# Swapping residues in a nanobody against a bacterial helix-turn-helix protein

Target, a bacterial helix-turn-helix domain-containing protein: RRHHPKNEPLMTDIRANEIATMLDKLMQEKSSYLDPDLTLATLSRKLCIPAKQISIAINLVHQKNISRVINDYRIEYAKRALLTSDESITQIMMSSGFQTKSNFNREFSRITGMTPTAFRKQYEGENKSNLNCST

Starting nanobody, numbered sequentially: QVQLVESGGGLVQAGDSLRLSCAASGLTFSSNNVGWFRQAPGREREFVASIAWSSGMTYGTDSVKGRFAISRDNAKNTMYLQMNSLKPEDTAVYYCAAFVVDDDLPVSTYWGQGTQVTVSS

This is the structural model for those sequences.
């Protein structure tokens, strides 16, 4: 759900995208999303941006709260790990920054429409070159 | 030295489709967050859609969701905006934008010259 104050914009779309870009770079540099204790406060300190501004920017650009955005990164990591390693589902869940199986399975299903086990089996059973079609 | 060059705009009728392209030199789209903005006369430049460089995740404002799709071709260093089911309200100059983060904090934003899209009823 999107809010934009009438009299003065709380944040321009340009500024929101700048903040979203800084967040994306932070997530990629050291895979900050893998830390299960990552919070908006942690991101605020690391980016030197007030927590409220990060939240506003993410809502404007992603239409999601910060927890959902963090989990998006975690699940993308988990998808790659499922296909590139022999680690168990539980090991991948923990290395992806999730603390419980129920949360991991729920978020994995929300994002992919599949269970982690089914996802691994489907892409192993299909030609893996199909996963490299687009770059 | 960074250049972004948009193309593909034009005059179309409501319900038509257009595909915008943005070719880049001096930076790579695979290494930077990139997106499309638009500006109608007398209004602020507004976000349309973007693609995150590392994940490939795409985002789009609610008014264009389901109608517009952003994509990129990293080999050609080109970004696209497929615009379907166009409405007169989509009439604007469309700008390609790249958001570049140095190791230091400030984000540098680069813009193309813009391409006009006009949708008549």
């Amino acid at each position: 759900r999107r809010h934009h104050p009438k009299n003065e914009p709380l944040m321009t779309d340009i500024r929101a995208n700048e903040i979203a870009t800084m967040l994306d770079k932070l997530m990629q540099e050291k895979s900050s999303y893998l830390d299960p204790d990552l919070t908006l406060a942690t991101l605020s300190r690391k980016l030197c941006i007030p927590a409220k501004q990060i939240s506003i920017a993410i809502n404007l650009v992603h239409q999601k709260n910060i927890s959902r955005v963090i989990n998006d990164y975690r699940i993308e990591y988990a998808k790659r790990a499922l296909l590139t390693s022999d680690e168990s589902i539980t090991q991948i869940m923990m290395s992806s920054g999730f603390q419980t199986k129920s949360n991991f399975n729920r978020e994995f299903s929300r994002i992919t429409g599949m269970t982690p086990t089914a996802f691994r089996k489907q892409y192993e059973g299909e030609n893996k070159s199909n996963l490299n079609c687009s770059t | 030295q960074v250049q972004l060059v948009e193309s593909g705009g034009g005059l179309v009728q409501a319900g038509d489709s257009l595909r915008l392209s943005c070719a880049a030199s001096g930076l790579t789209f695979s290494s930077n967050n990139v997106g499309w903005f638009r500006q109608a006369p007398g209004r602020e430049r507004e976000f349309v859609a973007s693609i995150a460089w590392s994940s490939g995740m795409t985002y789009g404002t609610d008014s264009v969701k389901g109608r517009f799709a952003i994509s990129r071709d990293n080999a050609k260093n080109t970004m696209y905006l497929q615009m379907n089911s166009l409405k007169p309200e989509d009439t604007a100059v469309y700008y390609c934008a790249a958001f570049v983060v140095d190791d230091d904090l400030p984000v540098s934003t680069y813009w193309g010259q813009g391409t006009q899209v006009t949708v008549s009823s």

Every structure and binding outcome here is computed, and none comes from an experiment.

## Mutant 1

Is the binder predicted to bind the target better with N33->T/M57->R?

Prediction: No, far worse. N33 in CDR1 hydrogen-bonds to target T21, and M57 in CDR2 rests against target D72. Arginine might seem a good partner for that aspartate, but the mutant has no reliable pose, leaving the cause unclear.

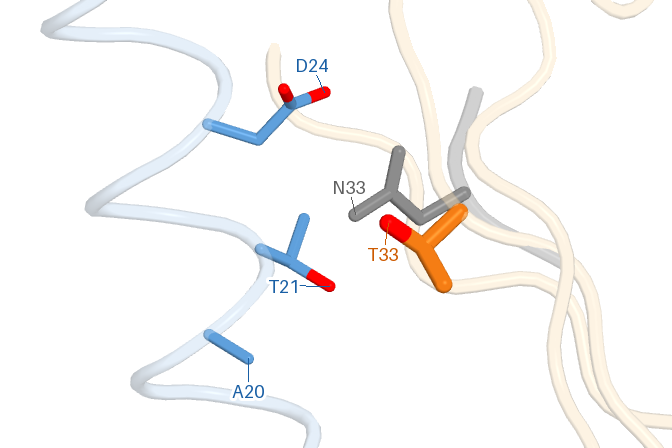
N33->T overlaid on the earlier pose near target A20, T21 and D24, with the old side chain gray, the new orange and the target blue. The close-ups each come from a single predicted structure, whose polar contacts are dashed; the text follows the consensus of the predictions, so the two can differ.

## Mutant 2

Is S54->D/T109->R expected to bind less well than the best design so far?

Prediction: Yes, far less well. S54 in CDR2 hydrogen-bonds to target D24 and Q28, while T109 in CDR3 grazes target E18. The mutant's pose is uncertain, but an aspartate beside D24 could bring repulsion.

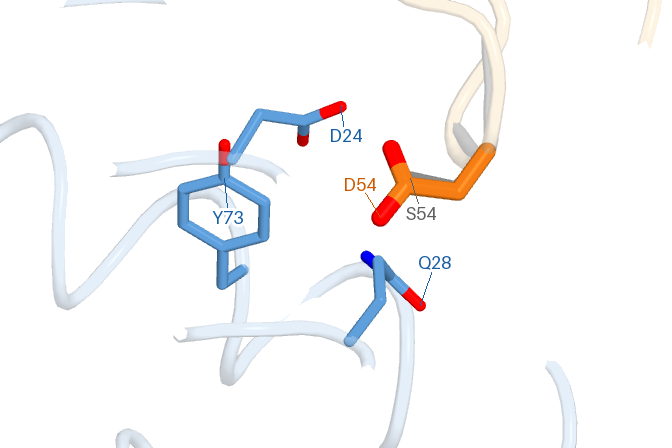
S54->D overlaid on the earlier pose near target D24, Q28 and Y73.

## Mutant 3

Should D102->T/V107->L be avoided?

Prediction: Yes, modelled binding drops. In CDR3, D102 brushes target K25 and V107 lies against target E18 and M22. No dependable pose emerges; losing a negative charge near lysine or enlarging the valine might each cost something.

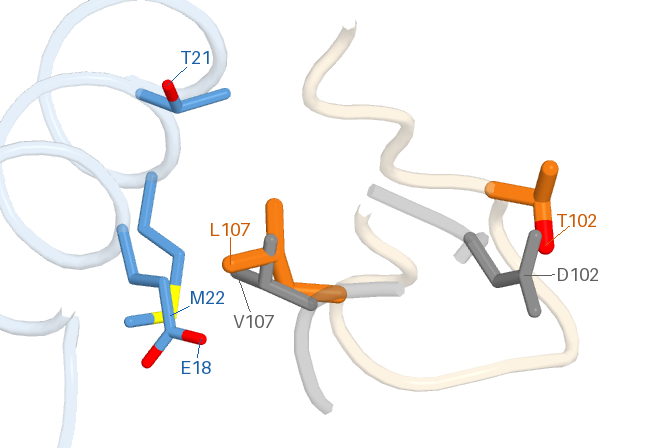
V107->L and D102->T, with target E18, T21 and M22.

## Mutant 4

Is F99->L/L105->A favourable or unfavourable for predicted binding?

Prediction: Strongly unfavourable. In CDR3, F99 covers target N17, E18 and T21, whereas L105 has no lasting contact. The mutant cannot be placed confidently, but leucine may cover that helix less well than a broad ring.

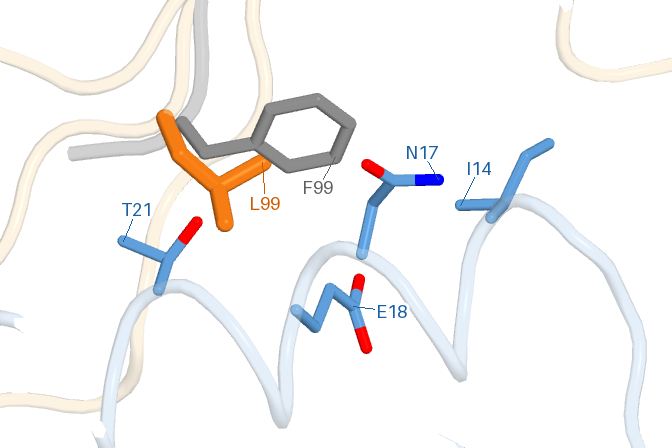
F99->L overlaid on the earlier pose near target I14, N17, E18 and T21.

## Mutant 5

Does S50->V/V107->Y weaken predicted binding?

Prediction: Yes, greatly. S50 in CDR2 lightly touches target N17 and V61, and V107 meets target E18 and M22. Both replacements are bulkier and may crowd the interface, though no trustworthy pose confirms this.

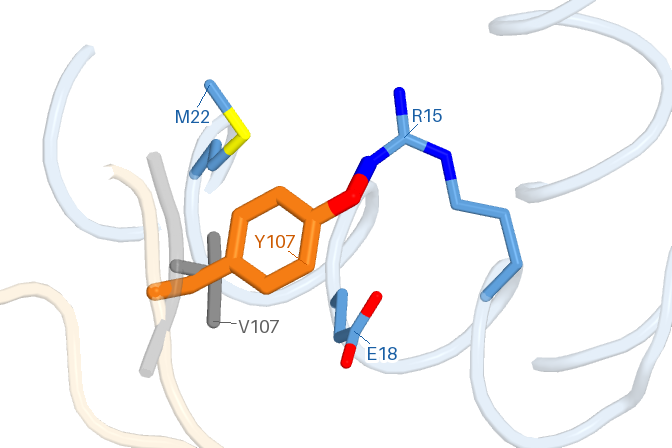
V107->Y, with target R15, E18 and M22.

## Mutant 6

Is the binder expected to bind better with N33->D/V101->I?

Prediction: No, far worse, so the starting design remains the best. N33 hydrogen-bonds to target T21. V101 in CDR3 contacts target T21, M22 and K25, with a backbone hydrogen bond to K25. The pose becomes uncertain, so the added charge and added bulk cannot be judged separately.

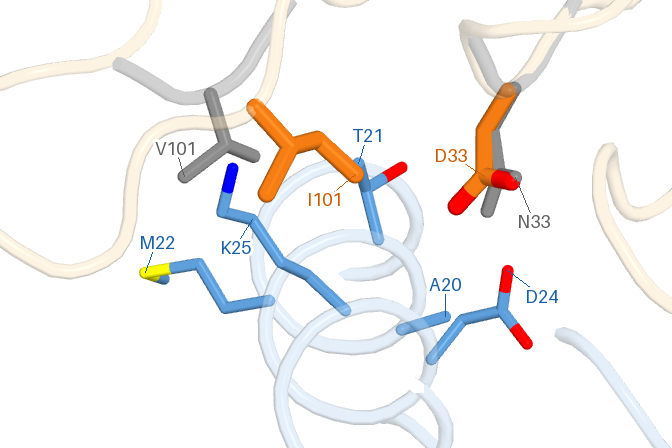
N33->D and V101->I overlaid on the earlier pose near target A20, T21, M22, D24 and K25.

## Mutant 7

Is A52->F/P106->R predicted to bind less well than the best design so far?

Prediction: No, it binds far better, and both swaps are kept. In CDR2, A52 only grazes target D24, while F52 spreads over target A20, D24 and H62. CDR3 position 106 has no lasting contact before or after, but binder D103 gains a salt bridge to target K25, and binder L105 settles against that lysine. The ring's coverage, a loop freed from proline, or both may be responsible.

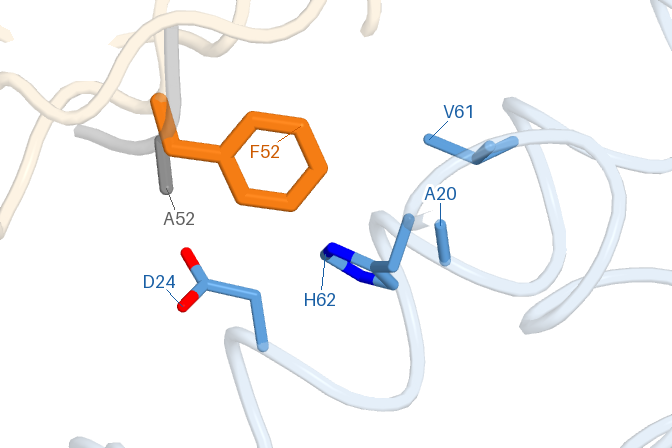
A52->F, with target A20, D24, V61 and H62.

## Mutant 8

Should D102->W/D103->Y be avoided?

Prediction: Yes, computed binding drops. Position 102 merely brushes target K25 either way. Tyrosine at 103 escapes the like charge of target E29 but trades the K25 salt bridge for a faint touch. Removing two acids near this lysine plausibly costs more than the rings return.

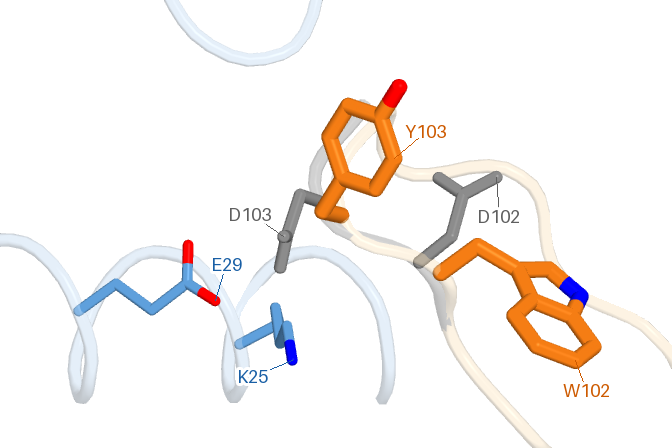
D103->Y and D102->W, with target K25 and E29.

## Mutant 9

Is N33->P/L105->E expected to be favourable or unfavourable for binding?

Prediction: Unfavourable. Proline touches target T21 without asparagine's hydrogen bond. E105 gives up leucine's contact with target K25 and only skims target M22. The pose shifts, and binder S54 loses its hydrogen bond to target Q28, as D103 does its salt bridge to K25. These losses may add up.

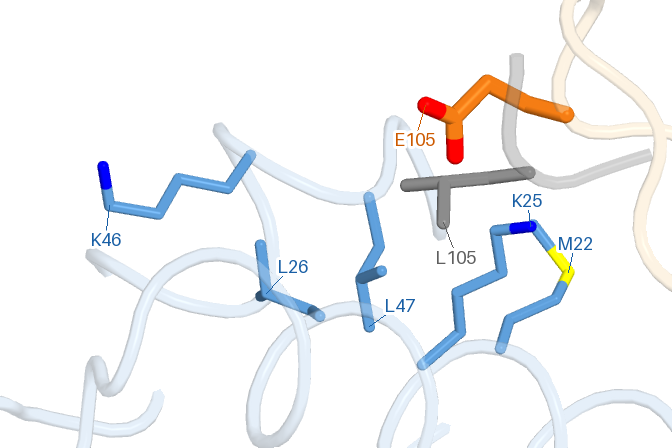
L105->E, with target M22, K25, L26, K46 and L47.

## Mutant 10

Does F52->A/W53->G weaken modelled binding?

Prediction: No, binding looks unaffected, and the best design so far stays. A52 loses the ring's contacts with target A20, D24 and H62, while neighbouring position 53 grazes D24 as either residue. The contacts do not explain this tolerance.

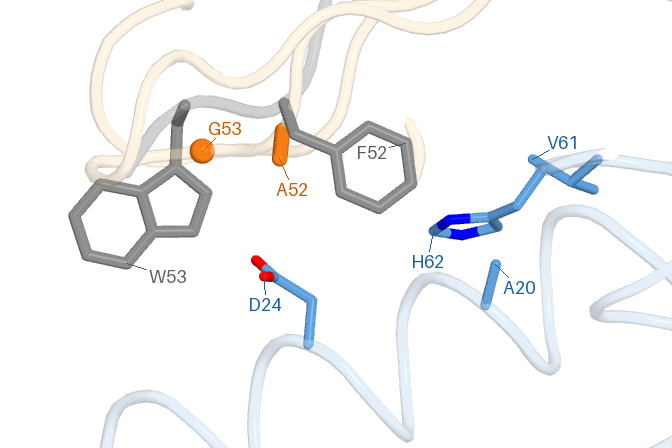
F52->A and W53->G, with target A20, D24, V61 and H62.

## Mutant 11

Is the binder predicted to bind better with F52->G/W53->G?

Prediction: No, about the same, so neither swap is kept. Both glycines lack steady target contact. Binder S54 stops resting on target Q28, while binder M57 reaches target Y73. A more flexible CDR2 may make up for the missing rings.

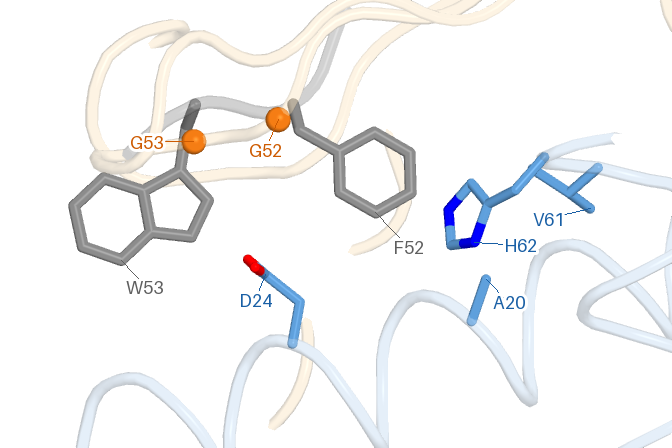
F52->G and W53->G, with target A20, D24, V61 and H62.

## Mutant 12

Is F52->A/L105->G expected to bind less well than the best design so far?

Prediction: Yes, far less well. A52 retains only a trace of contact with target D24. G105 leaves target K25, and binder D103 loses its salt bridge there, although V101 regains its backbone hydrogen bond. Since F52->A is tolerated alongside W53->G, suspicion falls on G105, which may loosen CDR3, but neither swap is tested alone.

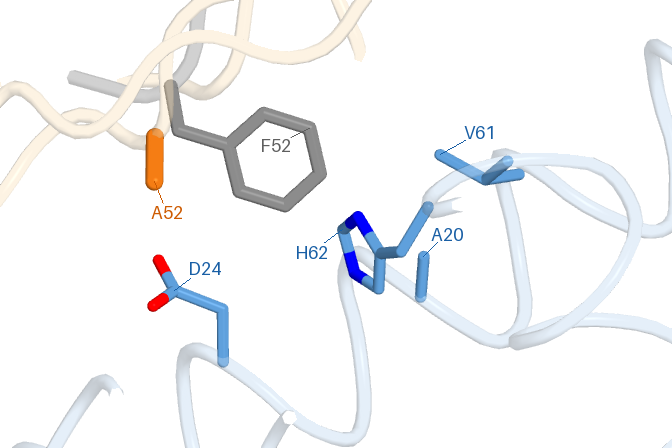
F52->A, with target A20, D24, V61 and H62.

## Mutant 13

Should F29->I/T109->S be avoided?

Prediction: No, it boosts predicted binding, and both swaps carry forward. CDR1 position 29 makes no steady target contact as either residue, and S109 loses threonine's slight touch on target E18. The contacts leave the gain unexplained.

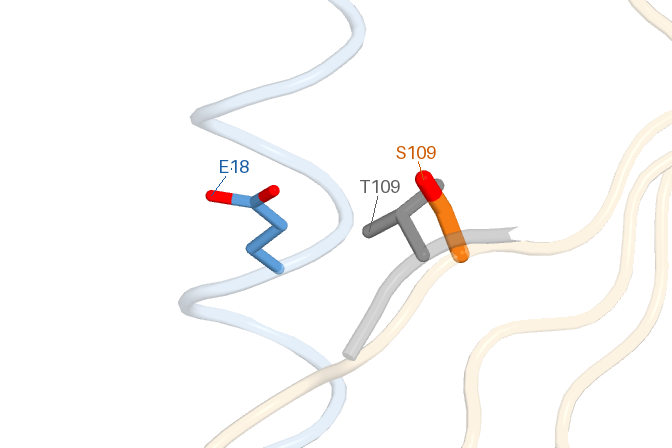
T109->S, with target E18.

## Mutant 14

Is V101->I/L105->E favourable or unfavourable for computed binding?

Prediction: Neither; it looks neutral and is not kept. I101 adds target M22 to valine's contacts with T21 and K25. E105 only skims target M22 and K25, where leucine lies against K25 and L47, and binder D103 loses both its salt bridge and its proximity to target E29. Gains and losses may cancel.

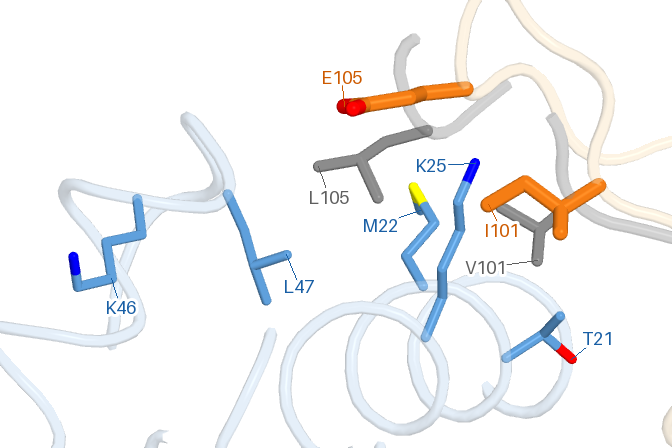
V101->I and L105->E, with target T21, M22, K25, K46 and L47.

## Mutant 15

Does N33->T/V107->L weaken predicted binding?

Prediction: Yes, it does. T33 touches target T21 without the hydrogen bond, and L107 keeps target E18 and M22 but loses T21. Binder V101 gains target M22, while F47 loses target V61 and S54 its hydrogen bond to target Q28. As in mutant 3, leucine may fit position 107 less well than valine.

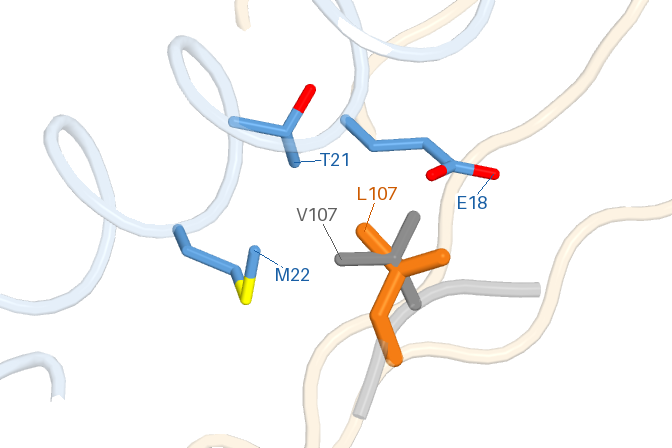
V107->L, with target E18, T21 and M22.

## Mutant 16

Is the binder expected to bind better with N33->V/D103->E?

Prediction: Yes, better, and both swaps are kept. V33 replaces the hydrogen bond to target T21 with nonpolar contact, so that bond appears dispensable. E103 preserves the salt bridge to target K25 and remains near target E29. Binder Y59 gains contact with target K64 and a hydrogen bond to target D72, while S54 rests less on target Q28. The benefit may come from this small resettling.

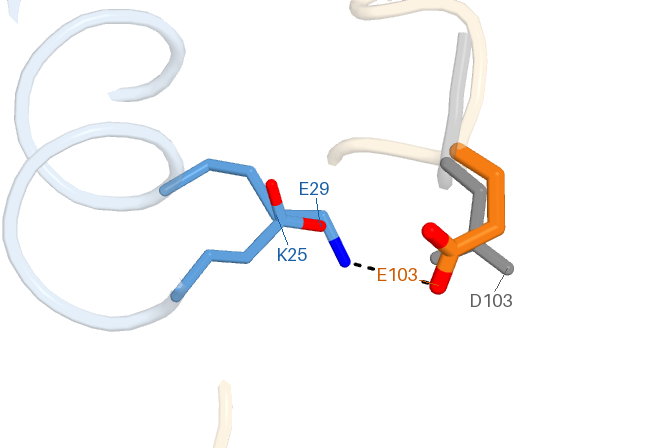
D103->E, with target K25 and E29.

## What does this target want from a binder?

The best design overall is mutant 16, which carries F29->I/N33->V/A52->F/D103->E/P106->R/T109->S and is predicted to bind far better than the start.

Final sequence: QVQLVESGGGLVQAGDSLRLSCAASGLTISSNVVGWFRQAPGREREFVASIFWSSGMTYGTDSVKGRFAISRDNAKNTMYLQMNSLKPEDTAVYYCAAFVVDEDLRVSSYWGQGTQVTVSS

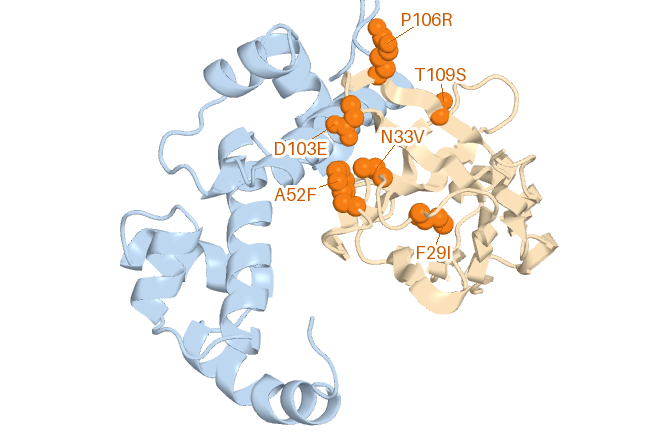
The final complex, with the target pale blue, the binder pale orange and the changed side chains as orange spheres.

The predictions favour nonpolar cover along the target helix from D13 to K25. Framework F37, F47 and W111, never varied here, cover target D13, I14 and N17. Binder F99, V33, V101 and V107 surround target T21, and L105 lies against target K25 and L47.

They also favour an acid at binder position 103 for target K25, and S54 as a hydrogen-bond partner for target Q28. Binder M57 and Y59 meet the region around target D72, while F52 covers target A20, D24, V61 and H62, though that ring is dispensable when position 53 is glycine.

Modelled binding falls in mutants that enlarge binder V107, shrink F99, cut L105 to alanine or glycine, place aspartate at 33 or 54, or make 102 and 103 aromatic. Because every swap comes paired with another, these are combinations to avoid rather than verdicts on single residues.